Substitutions in a minibinder against an MpsC family protein

The target is a Na-translocating system protein of the MpsC family, from Planococcaceae.

Target sequence: MRDLKEQIKLDLLKSAELEIKEIHVDWNLENKTGLLILVLNGEAEEKAQEWPKDIDKKAFYQEVADASKKAQKEPDKTEVVWLNERTVLIRREGILIEIEKELIRNNFTEQLKLAKRPLEAKLIYNSSLEQLLNRKITEAFTDWDFKDDIGYMVLLIEAKK

Starting binder, 63 residues: SNEEEIELQKEYAKKILTSEDSEMSPEFIDIYLEGIEEVIKMMLSEGIDVSEVFPKIEEFLNQ

Predicted starting complex, target first:
Amino acid sequence: MRDLKEQIKLDLLKSAELEIKEIHVDWNLENKTGLLILVLNGEAEEKAQEWPKDIDKKAFYQEVADASKKAQKEPDKTEVVWLNERTVLIRREGILIEIEKELIRNNFTEQLKLAKRPLEAKLIYNSSLEQLLNRKITEAFTDWDFKDDIGYMVLLIEAKK
Amino acid sequence: SNEEEIELQKEYAKKILTSEDSEMSPEFIDIYLEGIEEVIKMMLSEGIDVSEVFPKIEEFLNQ
């Protein structure tokens, strides 16, 4: 595997318009797939792809909120972005409960990630998200920015029928 | 014993989770506690002091 992470960092630094705050990486070596999330400094203009027309956007946002509430806490803010026809990013703000904030203050962040991964998996597959997508979720990737209280969830789905 | 320490930390976490966040369903509380158990086991295997994983637990139990 190429060191894609380092190449992307160098290329974006050369542009001078993209200052990278954080890079999140999650790998599925069995499927030979991976995900790279770049968090930028400052504000950037964003152009989201249109939602697939067979998906109820309002219902999907509501289910993200409901599933999050059942699993831990209703997020303060949810943003859902279609990166392409097979990839949806779900960004949730305000997802940490007080016990988790305490773990973070005491520098148990890696331990917290380990505890949260089964919870996120259950959140995804115990929810109606797959049903609302009208498509199978083939992979799910998760990571967190605990400093800013942000959870990232990326769902890979089957191609449009 | 490690088993007793694991159960004690799980008990503390459970009391926090059931009293502080009424929005969590019992099913997810159980899953969270399983994750906490794995974390505690890992920390004990590395010789890490687990008495501070939940630094508010003792205060909470006194209420």

All structures here are computed, and each effect comes from comparing predicted interfaces rather than from measurement.

Y32→F/I36→F yields a binder predicted to grip the target more firmly than the starting design. In the binder's second helix, Y32 hydrogen-bonds to target E100 and rests against E100 and L119. F32 gives up that bond but also reaches target I97 and I99. F36 meets target I99 too, where I36 had no stable contact, while binder F54 loses touch with it. Covering these nonpolar side chains plausibly outweighs the lost bond, though neither substitution can be credited alone. This variant becomes the current lead.

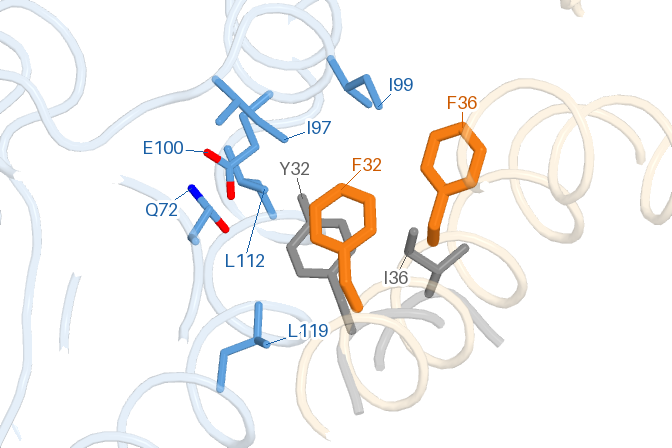
Y32→F/I36→F near target I97, I99, E100 and L119, with old side chains gray, new ones orange and target residues blue. The close-ups each come from a single predicted structure, whose polar contacts are dashed; some don't hold up in repeat predictions, and the text doesn't count them.

The predicted effect of E23→P on affinity is detrimental. E23, in the loop between the binder's first two helices, lies against target K69 and forms a salt bridge with it. Proline keeps the contact but has no charge to pair with the lysine, and it also constrains the backbone. Either could explain the decline, and E23 stays.

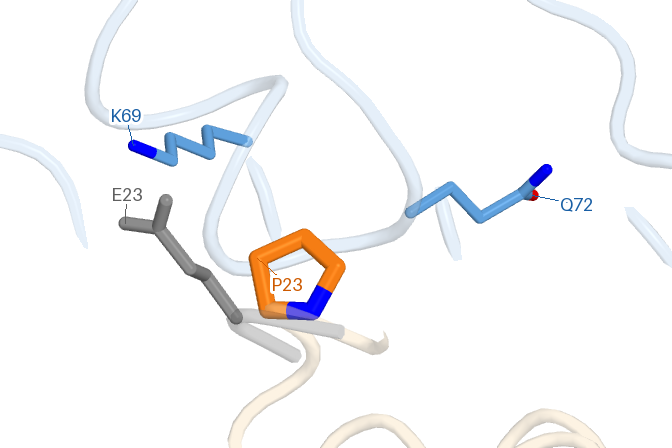
E23→P with target K69 and Q72.

Following V53→N, the binder is expected to bind less tightly than the current lead. In the loop before its third helix, packing against target N106 gives way to a hydrogen bond with it. Binder V39 and E46 also gain contact with target F108, and M43 with N106. The new bond may not repay the cost of taking a polar amide out of water, so valine is kept.

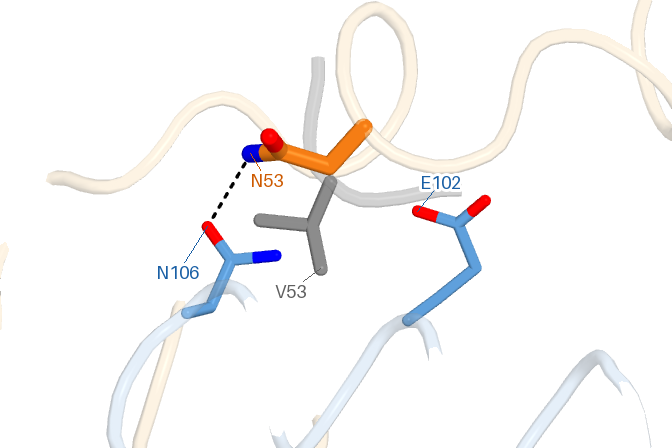
V53→N with target E102 and N106.

Once M43→F is made, the modelled grip is much looser than the current lead's. Both side chains, on the second helix, lean on target F108, but neighboring binder M42 now loses its contact with target Q111. A rigid ring may be too bulky here, even with an aromatic partner.

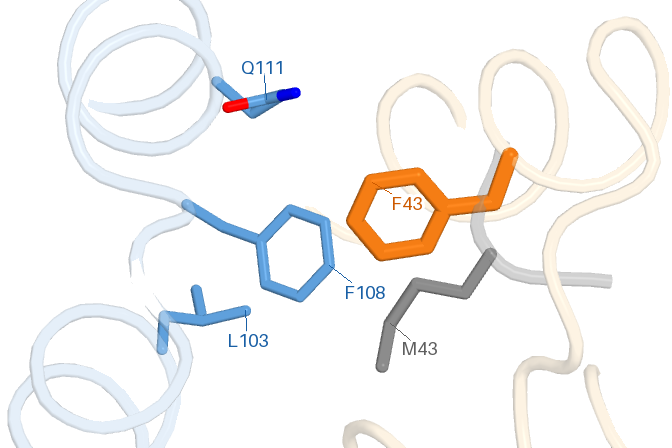
M43→F with target L103, F108 and Q111.

M43→L yields a binder predicted to hold the target more firmly. Leucine keeps the contact with target F108. Elsewhere, binder Y12 gains a hydrogen bond to target E102, and binder I31 parts from target P118. Leucine is more compact than phenylalanine and less flexible than methionine, so it may fit this spot at a lower cost. The current lead now includes L43.

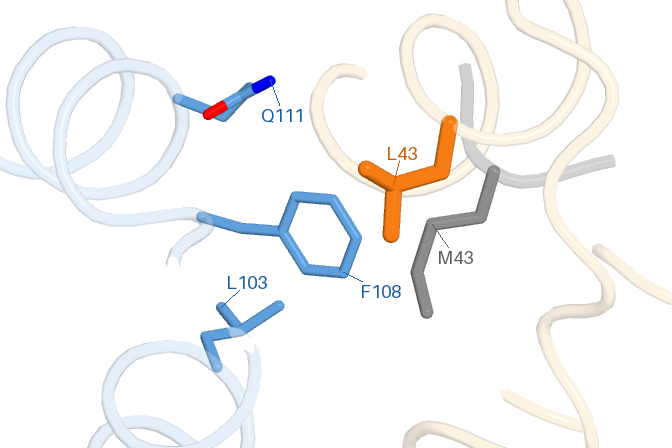
M43→L with target L103, F108 and Q111.

For A13→T/S25→R, the expected effect on affinity is strongly detrimental. In the current lead, A13 on the first helix grazes target I99, and the backbone of loop residue S25 hydrogen-bonds to that of target K70. The variant cannot be placed reliably on the target, so its contacts are unknown. Threonine suits helices less well than alanine, and arginine brings positive charge near a lysine, but their effects cannot be separated. Both are dropped.

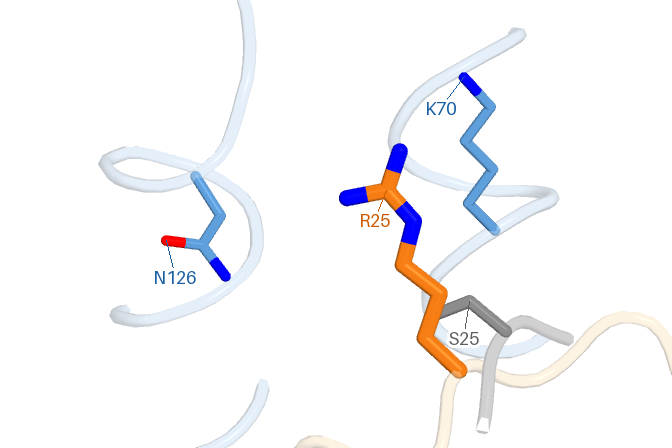
S25→R with target K70 and N126.

Following F28→M, the binder is predicted to bind far less tightly. F28, early in the second helix, sits among target K70, A71, K122 and L123. Methionine keeps most of these partners, trading L123 for L119. So modest a change hardly explains the size of the loss, though a broad, flat ring may fill the space better than a flexible chain.

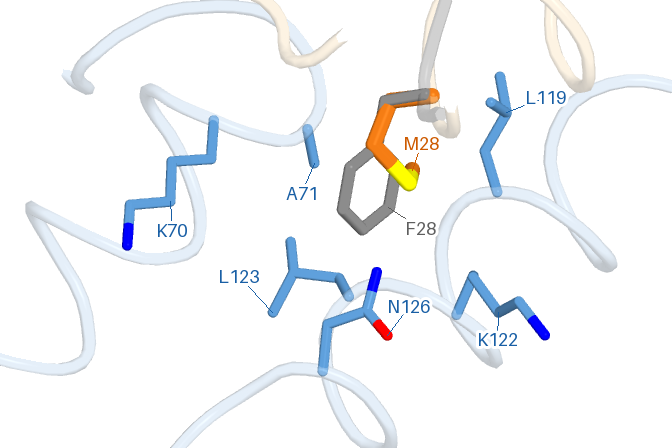
F28→M with target K70, A71, L119, K122 and L123.

Once V39→N is made, the binder is expected to grip much more loosely than the current lead. V39, on the second helix, nestles against target L103 and Q111, whereas the asparagine variant has no dependable modelled position on the target. A polar amide is probably a poor match for the leucine's hydrocarbon surface, and asparagine also tends to destabilize helices.

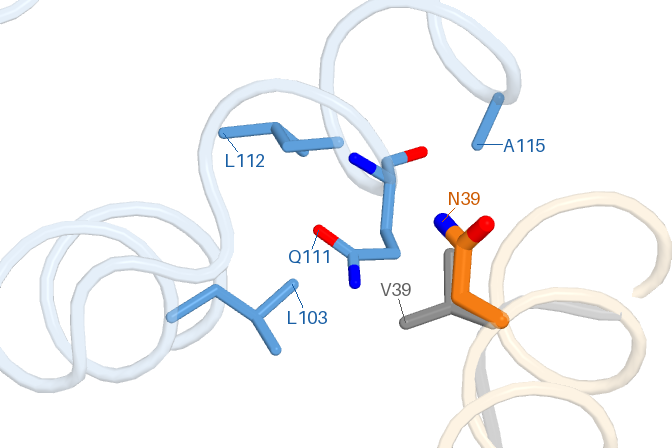
V39→N, laid onto the earlier design's pose, with target L103, Q111, L112 and A115.

Q9→L yields a binder with a firmer predicted grip than the current lead. Neither glutamine nor leucine at this position in the first helix makes lasting contact with the target, so the contacts offer no explanation. Leucine might steady the binder's own fold and help indirectly. L9 is carried forward into the current lead.

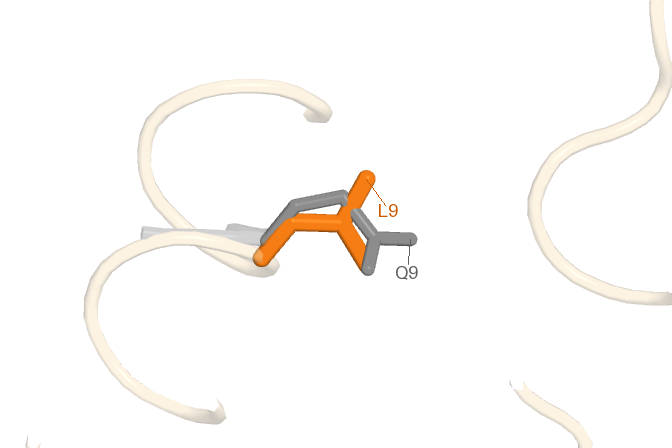
Q9→L, with no target residue close enough to be drawn.

The computed effect of E3→K/L43→K on affinity is a large loss. Position 3, near the start of the first helix, has no regular target partner before or after. K43 still lies against target F108, and new contacts join binder I31, F36 and V39 to target P118, L103 and F108, respectively. A charge at the previously nonpolar position 43 is a plausible cause, but the charge reversal at position 3 may contribute. Neither is kept.

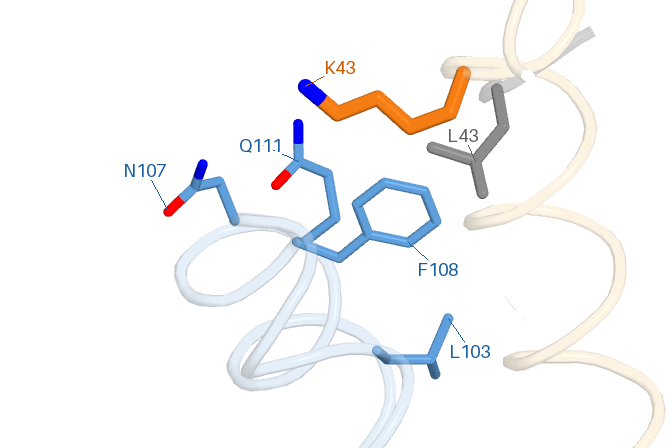
L43→K with target L103, F108 and Q111.

Following E46→N, the binder should bind about as tightly as the current lead, according to the prediction. E46, late in the second helix, only brushes target Q111, and the shorter asparagine has no consistent contact. This marginal interaction seems to matter little, and the current lead is unchanged.

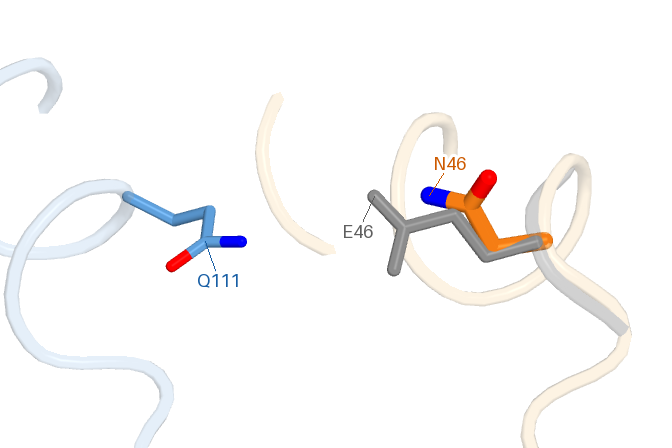
E46→N with target Q111.

Once V53→E is made, the predicted grip is far looser. Glutamate keeps valine's contact with target N106 and adds F108, while binder F36 reaches target L103. However, it brings a negative charge beside an aromatic ring and near target E102. Together with the asparagine result, this suggests that position 53 prefers a nonpolar side chain, even when a polar one adds contacts.

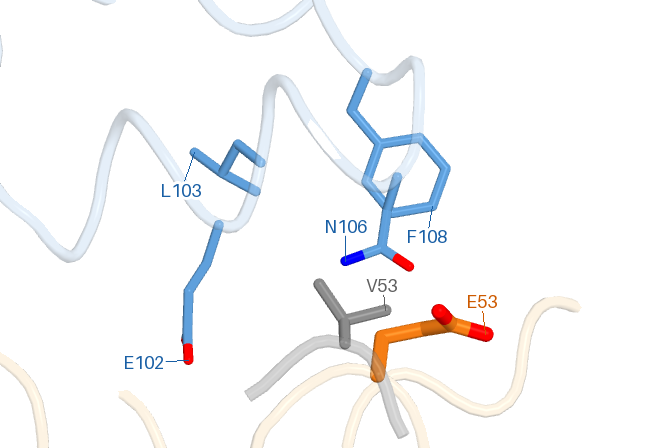
V53→E with target E102, L103, N106 and F108.

L17→V/E52→Q yields a binder expected to grip just about as firmly as the current lead. Position 17 in the first helix skims target I97 both before and after, as loop position 52 does target N106. Binder L43 gains a contact with target Q111. Conservative changes at these fringes appear to be tolerated, at least as a pair, but give no reason to replace the current lead.

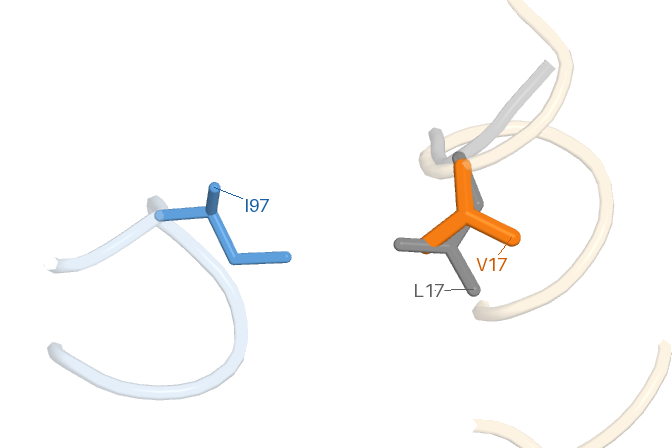
L17→V with target I97.

The modelled effect of P55→Y on affinity is sharply detrimental. P55, at the start of the third helix, has a glancing contact with target E102 that tyrosine does not sustain. Binder Y12 loses its hydrogen bond to E102, and binder F54 leaves both E102 and L103. In exchange, binder F36 and V53 meet L103, and K56 meets E102. Proline may help by setting the backbone shape that presents its neighbor F54 to the target.

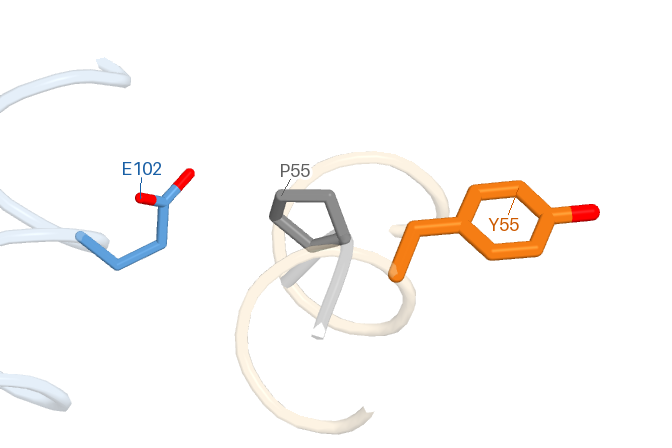
P55→Y with target E102.

Following A13→L, the binder is predicted to bind less tightly than the current lead. Leucine turns alanine's faint contact with target I99 into proper packing. However, binder I16 loses its own contact with I99, and the hydrogen bond from binder Y12 to target E102 disappears. The larger side chain seems to displace its neighbors on the first helix, so alanine stays.

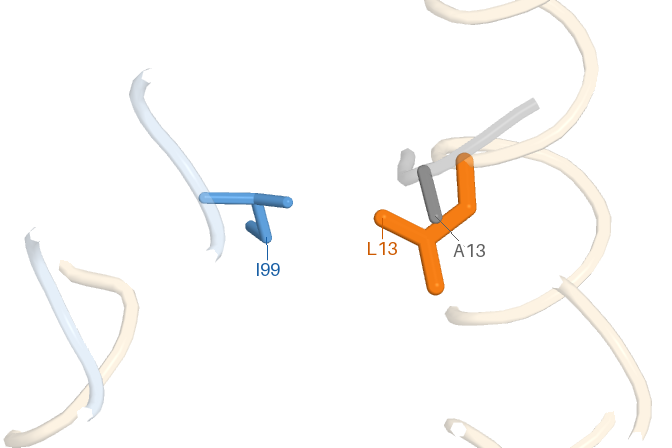
A13→L with target I99.

Once K56→I is made, the computed grip is much looser. K56, in the third helix, has no persistent target contact in the current lead, yet the isoleucine variant cannot be positioned on the target with confidence. The contacts do not account for this. Lysine may support the binder's fold or complement the nearby target E98 and E102 from a distance.

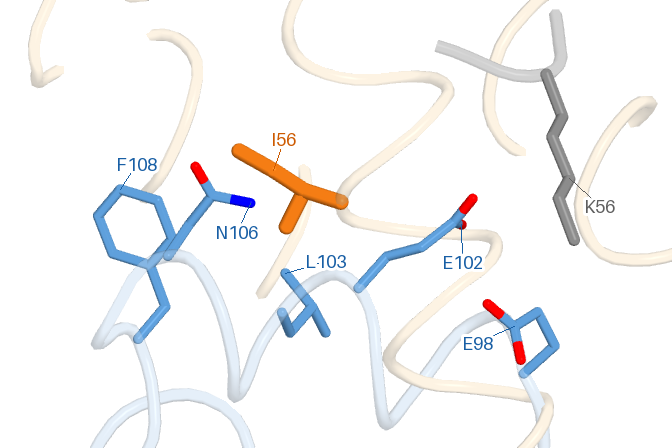
K56→I, laid onto the earlier design's pose, with target E98, E102, L103, N106 and F108.

F36→Y yields a binder predicted to grip less firmly than the current lead. Both rings rest on target I99, so the contacts alone do not distinguish them. Tyrosine adds a hydroxyl that finds no hydrogen-bond partner on the target, which may be costly in these nonpolar surroundings. Phenylalanine is retained.

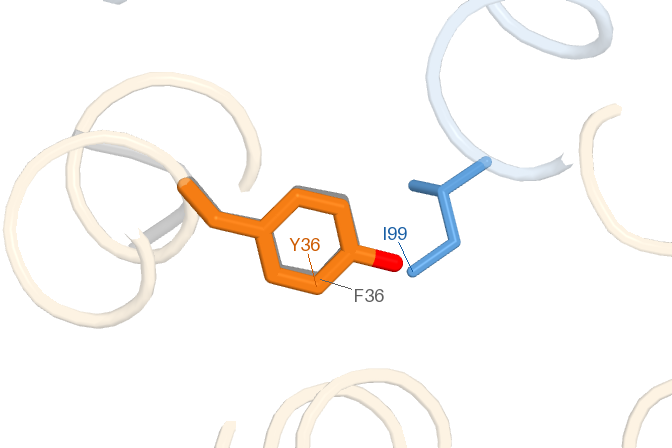
F36→Y with target I99.

The expected effect of F28→E on affinity is detrimental. In the current lead, F28 contacts target K70, A71, L119, K122 and L123, of which glutamate keeps only K70. Binder S25 loses its backbone hydrogen bond to K70, and binder E27 loses its packing and salt bridge with target K122. Binder Y12 gains packing on target E102, and I16 and L17 on target I97, evidently without making up the difference. The ring appears to anchor this region, although the contacts leave it unclear why methionine had the larger penalty.

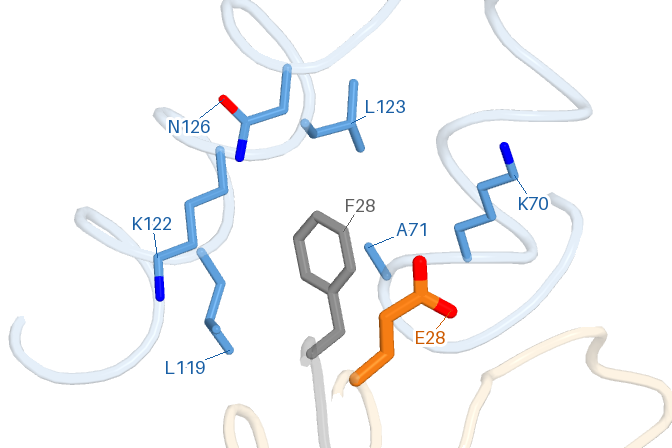
F28→E with target K70, A71, L119, K122 and L123.

Following E27→N, the binder is predicted to bind about as tightly as the current lead. E27, next to F28 in the second helix, lies against target K122, forms a salt bridge with it and hydrogen-bonds to target N126. Asparagine retains only a light touch on N126. Those polar interactions may add little because water competes for the same groups. The current lead keeps E27.

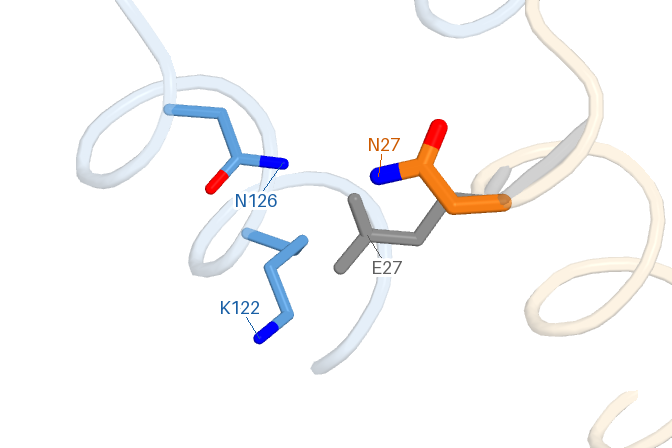
E27→N with target K122 and N126.

The best design overall carries Q9→L/Y32→F/I36→F/M43→L. It is predicted to bind far more tightly than the starting design, and its interface is modelled with confidence.

Final sequence: SNEEEIELLKEYAKKILTSEDSEMSPEFIDIFLEGFEEVIKMLLSEGIDVSEVFPKIEEFLNQ

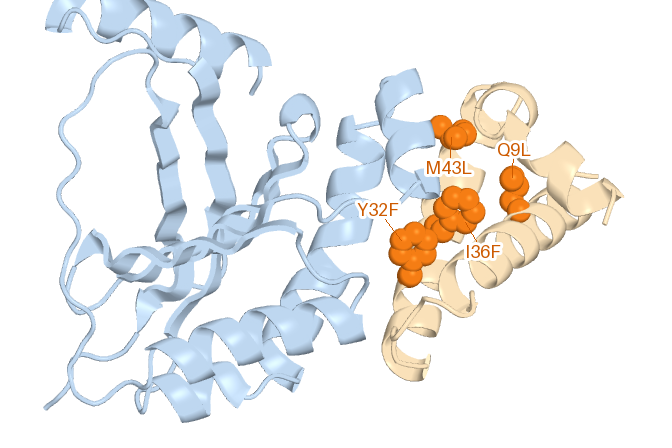
The final complex, with the target pale blue, the binder pale orange and the side chains that differ from the start shown as orange spheres.

For this target, the predictions favor a well-fitted nonpolar face along the binder's second helix. They favor phenylalanine at 28, among target K70, A71, L119, K122 and L123, and the pair F32 and F36 over the patch around target I99. Further along, valine suits position 39 against target L103 and Q111, and leucine does better than methionine or phenylalanine at 43 against target F108.

Around that face, the predictions favor an acidic residue at binder position 23 for target K69, a small one at 13 and valine at 53. The favored design also keeps the backbone bond from binder S25 to target K70, the bond from Y12 to target E102, and F54 against target I99, E102 and L103. Binder L9, P55 and K56 are preferred despite little or no direct contact, while positions 27 and 46, and the pair 17 and 52, tolerate the changes tried.

The predictions argue against polar side chains at binder positions 28, 39 and 53, a hydroxyl at 36 and extra bulk at 13 or 43. They also caution against judging a substitution by its new contacts, since several variants gain contacts here and still lose predicted affinity.